Client: The target is a DUF6596 domain-containing protein from Micrococcales.

Target sequence: MLVAELLGDEPEAWGLAALLTFAQSRAPARASEPWPPIQEQDTALWDSRLIRQAEAFLHRAHRLGAPLGRFQLEAAIQSVHGDRKRTGRLDTGRLLQLYDGLIAVAPTQGAVAARAAVLAADK

Starting minibinder: SSYEDLLNIFKVHVKMLEKYAKNHPDDPELTEEVKGIAAIYDKAEKELKSKDGDDKKINELLAQLLKLFLKFYRTYDFPEILAESYPDV

Computed backbone of the complex, before any changes:
């Protein structure tokens, strides 16, 4: 596929595409203001087709190998949240691993705070 | 098609970046970068809508657009823009 050839050697490009697609998949949950935090959102409102597409983009980034960059890690975090629509459960152990990786490569206040919130909710 | 799906995702994101730039008028470099991003998106959309659109050219424009997004987010804070544009990320 020609698109894969032109984009296929930049795993962070596919990671960013996945991240944007995950964000768009939850647009129906943001139709009314204020909208709830992601863990409180009704997953019935999330677009399954866009979730699957985002996961396909993330899988392409993973097959290119190399250490995960910030966008792939952010997209992987969104993938764990998206799994809640399928399983009804949030894999908090996996979230903590991904946040550890994200903070190691891109230590933002937002990432640190989000990791702390996952720890607090898990208890 | 995969081109249409990717263009729709990028369209939404370009519109959010345009809104973000409008909310930060004291940063003219932001405005110029977003204009450049939007221009490449517009070229890709026009090529896709053409009856004789060239798939290779559409792919090159989409790849160029994605690289511009990556470059943009090296300068601007991805979590801040996402929080303003996609508050649940």
């Amino acid at each position: 596929m020609l698109v894969a050839e032109l984009l296929g050697d930049e795993p962070e490009a596919w990671g960013l595409a996945a991240l944007l697609t995950f964000a768009q998949s939850r647009a129906p949950a943001r139709a009314s203001e204020p909208w709830p935090p992601i863990q409180e959102q009704d997953t019935a409102l999330w677009d399954s087709r866009l979730i699957r597409q985002a996961e396909a983009f993330l899988h392409r980034a993973h097959r290119l190998g190399a250490p995960l960059g910030r966008f792939q890690l952010e997209a992987a975090i969104q993938s764990v949240h998206g799994d809640r629509k399928r399983t009804g459960r949030l894999d908090t152990g996996r979230l903590l691993q991904l946040y550890d990786g994200l903070i190691a490569v891109a230590p933002t206040q937002g990432a640190v705070a989000a990791r702390a919130a996952v720890l607090a909710a898990d208890k | 098609s995969s081109y249409e799906d990717l263009l729709n995702i990028f369209k939404v994101h370009v519109k959010m970046l345009e809104k973000y730039a409008k909310n930060h008028p004291d940063d003219p470099e932001l405005t110029e970068e977003v204009k450049g991003i939007a221009a490449i998106y517009d070229k890709a959309e026009k090529e896709l809508k053409s009856k004789d659109g060239d798939d290779k050219k559409i792919n090159e424009l989409l790849a160029q657009l994605l690289k511009l997004f990556l470059k943009f987010y090296r300068t601007y804070d991805f979590p801040e823009i996402l929080a303003e544009s996609y508050p649940d990320v």

Consultant: The structures and binding outcomes here are all computed, with no measured affinities behind them.

Client: What does A63V+F69E+F78M+D88N do? Binder A63 touches target L6, F69 target L16, and F78 target L16, L19 and F71. D88 bonds with target R26, R30 and Q41.

Consultant: It is predicted to be neutral, so the starting design stays. M78 retains target L19 and F71, while N88 trades the salt bridges for target W35. Those bridges may be dispensable.

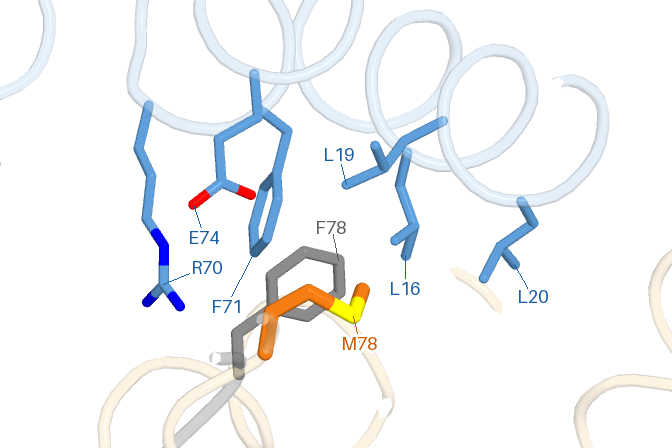
F78M near target L16, L19 and F71, with the old side chain gray, the new one orange and target residues blue. Only one of the repeated predictions is pictured each time, with dashes for its possible hydrogen bonds; the text goes by what most predictions agree on, which may be fewer bonds.

Client: And D5N, where D5 forms a salt bridge with target R49?

Consultant: Predicted affinity holds steady. Uncharged N5 only grazes target Q53, suggesting the bridge contributes little.

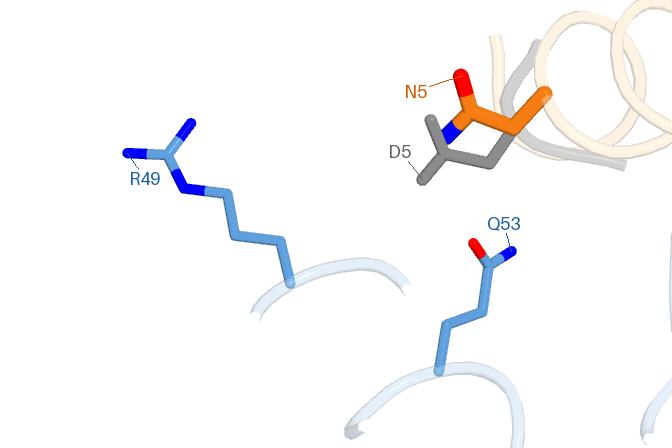
D5N with target R49 and Q53.

Client: What about A63S+Y73L+F78L+P79G? A63 meets target L6, Y73 and F78 share target F71, and P79 brushes target R70.

Consultant: Predicted binding is weaker. L73 keeps target F71, but L78 leaves target L16, L19 and F71 for E74. Reduced hydrophobic coverage is one possible cause.

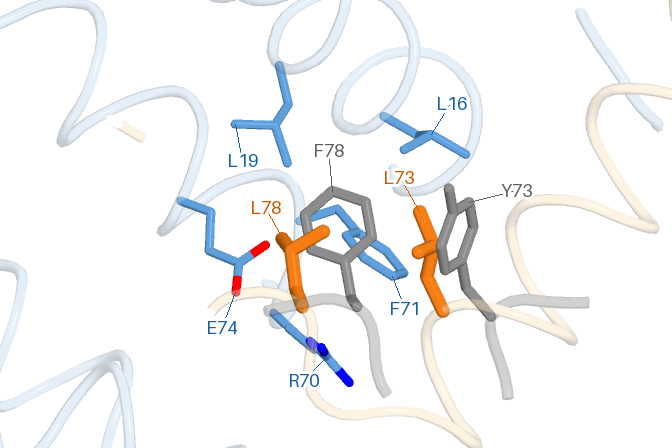
F78L and Y73L with target L16, L19 and F71.

Client: Next is L70F+P79A+L82W+V89A. L70 lies against target E12, A13, L16 and F71; the others make little contact.

Consultant: The variant is predicted to be neutral. F70 and binder L66 lose target L16 and L7 respectively, while W82 reaches target A23, perhaps compensating.

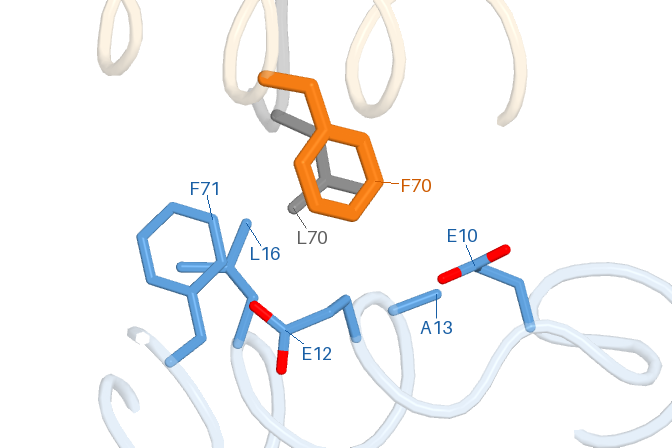
L70F with target E12, A13, L16 and F71.

Client: How about D5L, replacing the partner of target R49?

Consultant: Predicted affinity is essentially unchanged. L5 rests against target Q53. As with asparagine, the charge appears optional.

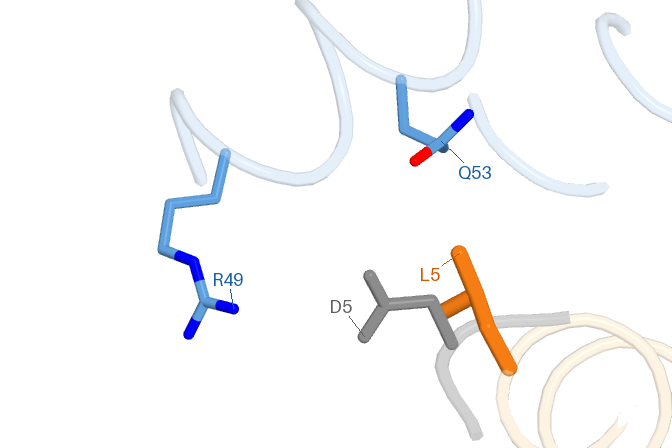
D5L with target R49 and Q53.

Client: And I9K+L62F+L70V+F78L? I9 contacts target L20 and T21, L62 has no stable partner, and L70 and F78 share target L16 and F71.

Consultant: The modelled interface deteriorates sharply, and the binder cannot be placed reliably. Introducing charge beside target L20 while shrinking two hydrophobic side chains could be responsible.

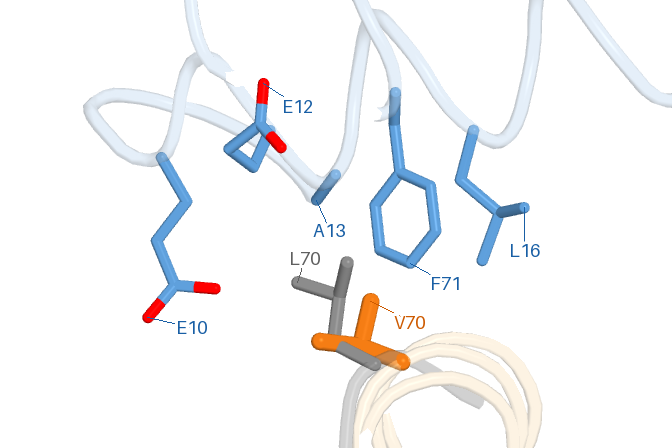
L70V with target E12, A13, L16 and F71.

Client: What about K67R? K67 only skims target E10.

Consultant: Predicted affinity increases, making this the best design so far. R67 forms a salt bridge with target E10, hydrogen-bonds to the target L6 backbone and touches target L7. Arginine's broad guanidinium group probably serves both polar partners where lysine does not.

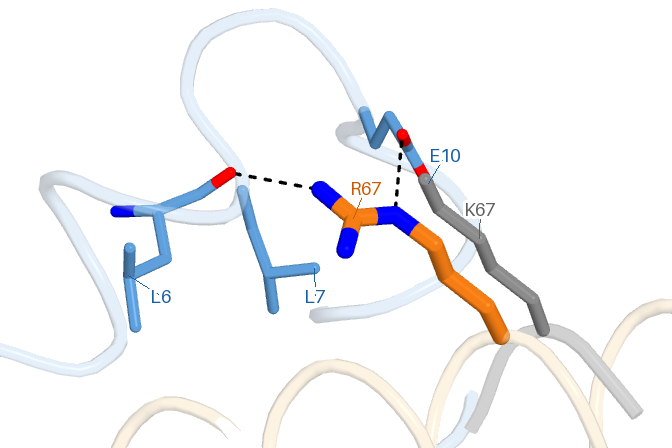
K67R with target L6, L7 and E10.

Client: On that design, what does F10M+L66I+Y73A+F78D do? In order, these residues touch target L20; L7 and A17; L16 and F71; and L19 and L20.

Consultant: Predicted binding is much weaker. The binder shifts, and A73 and D78 have no stable contacts. Removing two rings and introducing an acid probably suits this hydrophobic surface poorly.

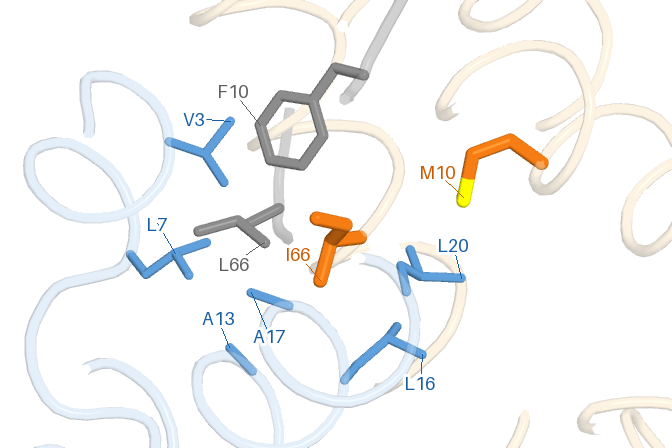
L66I and F10M with target L7, L16, A17 and L20.

Client: And I9V+N59S+Y73H+Y86E? I9 touches target L20, T21 and L50; N59 target M1, L2 and V3; Y73 target L16 and F71; and Y86 target R30.

Consultant: The modelled interface improves, and these substitutions join R67 in the best design so far. V9 contacts target T21 and Q24, hydrogen-bonding to Q24 through its backbone. S59 keeps target L2 and V3, H73 keeps target L16 and F71, and E86 has no lasting partner. Smaller side chains may seat the helices better, but no single substitution can be credited.

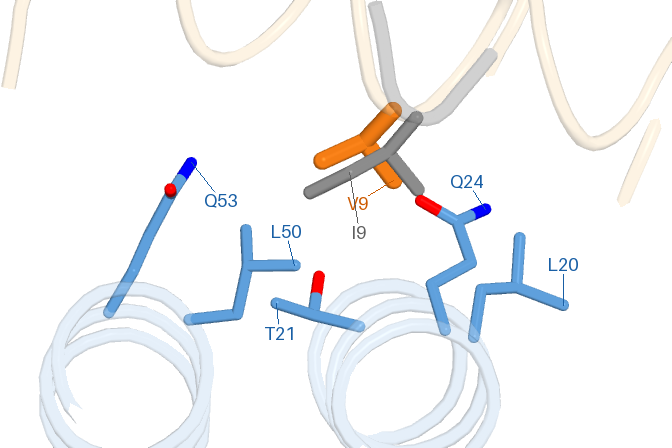
I9V with target L20, T21 and Q24.

Client: What about A83R, where A83 has no stable target contact?

Consultant: Predicted affinity stays level. R83 also finds no partner, which likely explains why.

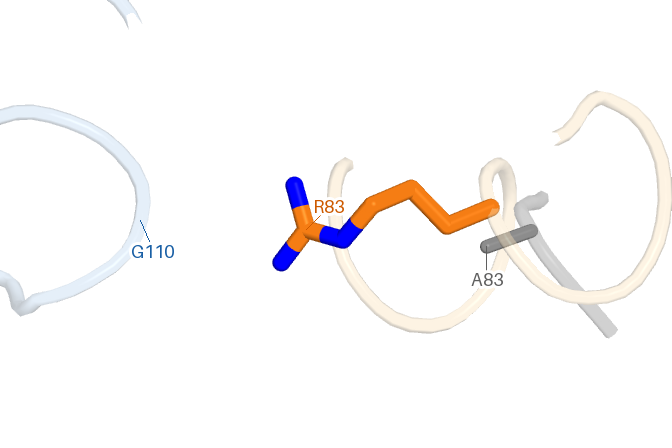
A83R with target G110.

Client: Next is R67D+L70F+H73V+D77W. R67 pairs with target E10, L70 and H73 share target L16 and F71, and D77 pairs with target R70.

Consultant: This is predicted to be strongly deleterious. The binder sits differently, D67 loses its contacts and W77 meets target A23. Repulsion between D67 and target E10 may contribute, though several contacts change together.

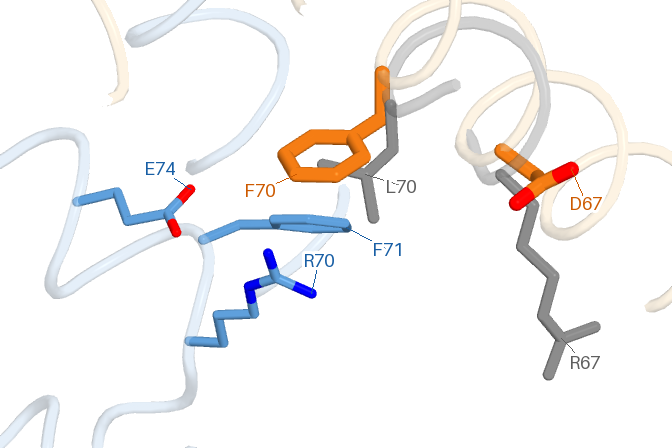
L70F and R67D with target R70, F71 and E74, the old binder overlaid on the new pose.

Client: And L62F? L62 now touches target V3.

Consultant: Predicted affinity is lower. F62 keeps that contact, but binder Y3 loses target V3 and binder L66 loses target A13. The bulkier ring may displace its neighbors.

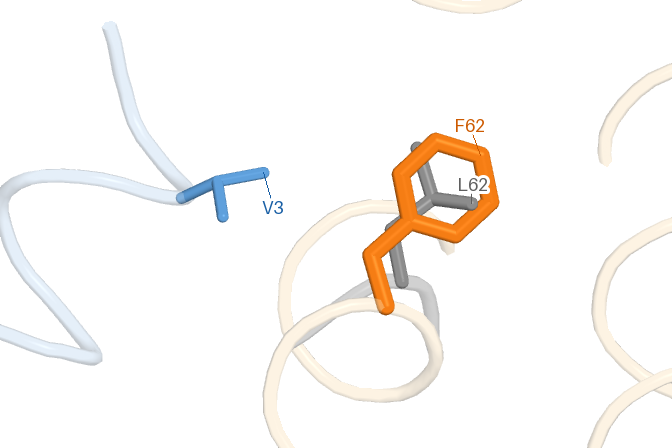
L62F with target V3.

Client: How about S1P+V12I+L66F+D77P? S1 has no stable partner, V12 touches target Q24, L66 target A13 and A17, and D77 target R70.

Consultant: Predicted affinity decreases steeply. F66 adds target L7 and L16, but the binder shifts and P77 loses the salt bridge. The ring or the prolines may disturb the fit despite the added contacts.

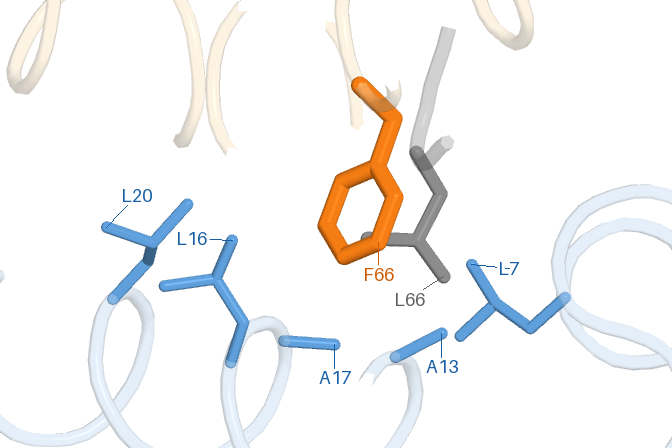
L66F with target L7, A13, L16 and A17.

Client: What does S2I do? S2 makes no consistent target contact.

Consultant: Predicted binding is weaker. I2 grazes target W14, F57 and R60, while binder D5 and L66 lose target R49 and A17 respectively. Since that salt bridge seems optional in earlier variants, the cause is unclear.

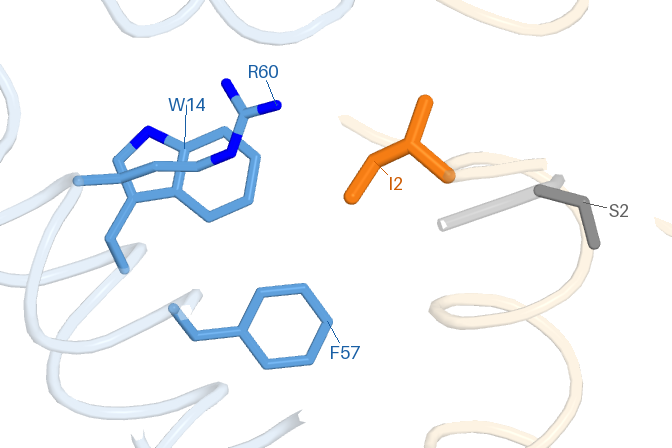
S2I with target W14, F57 and R60.

Client: And V12I alone, where V12 rests against target Q24?

Consultant: It is predicted to be neutral. I12 keeps the contact, so there seems to be room for another carbon.

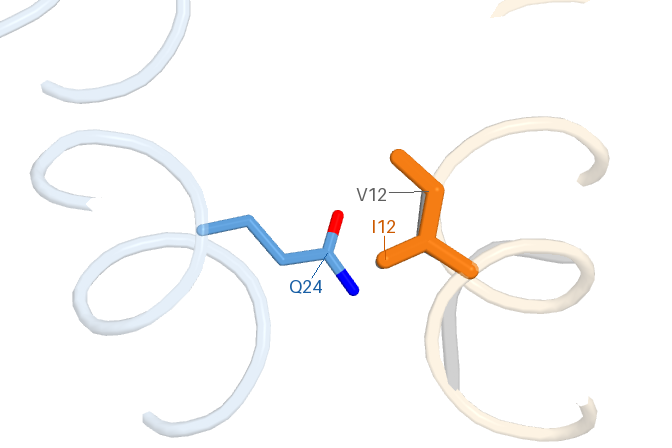
V12I with target Q24.

Client: What about H13M? H13 lies against target L20.

Consultant: The modelled interface deteriorates greatly. M13 still touches target L20, but the binder shifts and its V9 loses the hydrogen bond to target Q24. Histidine's rigid, polar ring may position the helix better than flexible methionine.

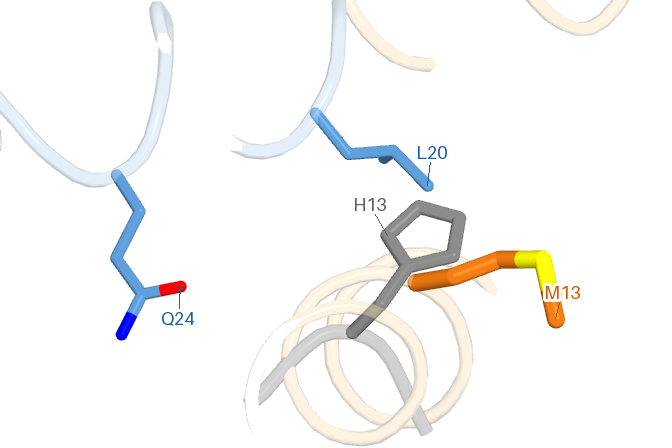
H13M with target L20 and Q24.

Client: And K19N+N23K+E45D+H73Y? Only H73 has stable contacts, with target L16 and F71.

Consultant: Predicted affinity is far lower. Y73 keeps both and adds a backbone hydrogen bond to target R70, but binder D77 loses its bridge to R70, and binder V9 its bond to target Q24. Tyrosine may fit this background poorly, though the other substitutions could act indirectly.

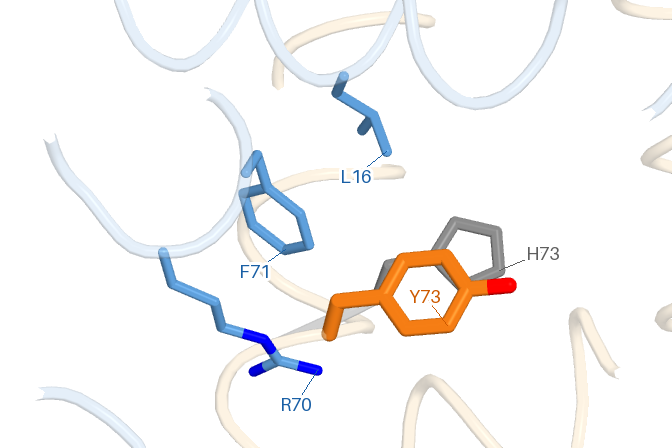
H73Y with target L16, R70 and F71.

Client: Which design is best overall?

Consultant: The one carrying I9V+N59S+K67R+Y73H+Y86E. Its predicted binding is much stronger than the starting design's, and its interface is modelled with confidence.

Final sequence: SSYEDLLNVFKVHVKMLEKYAKNHPDDPELTEEVKGIAAIYDKAEKELKSKDGDDKKISELLAQLLRLFLKFHRTYDFPEILAESEPDV

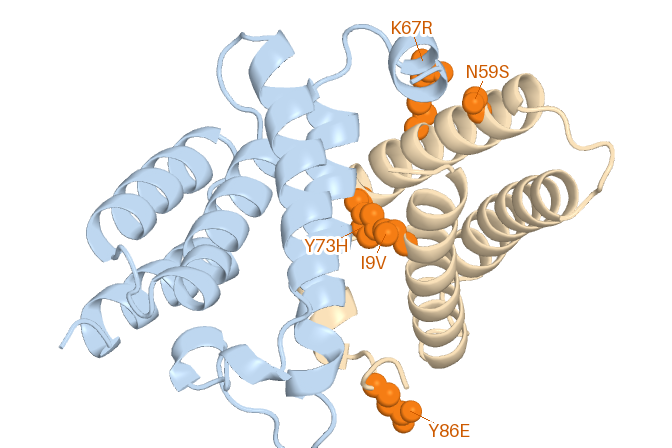
The final complex, with the target pale blue, the binder pale orange and substituted side chains as orange spheres.

Client: What does this target want from a binder?

Consultant: The predictions favor hydrophobic coverage supported by well-placed polar contacts. Binder L62, L66, L70 and F78 cover a surface including target V3, A13, L16, A17, L19, L20 and F71. Single substitutions support arginine at binder position 67 for target E10, histidine at 13 against target L20, and leucine over phenylalanine at 62. V9, S59, H73 and E86 are favored as a group, while positions 5, 12 and 83 tolerate the changes tried.

The predictions argue against methionine at 13 and isoleucine at 2. Less certainly, since the evidence comes from combined substitutions, they disfavor lysine at 9, aspartate at 67, and leucine or aspartate at 78.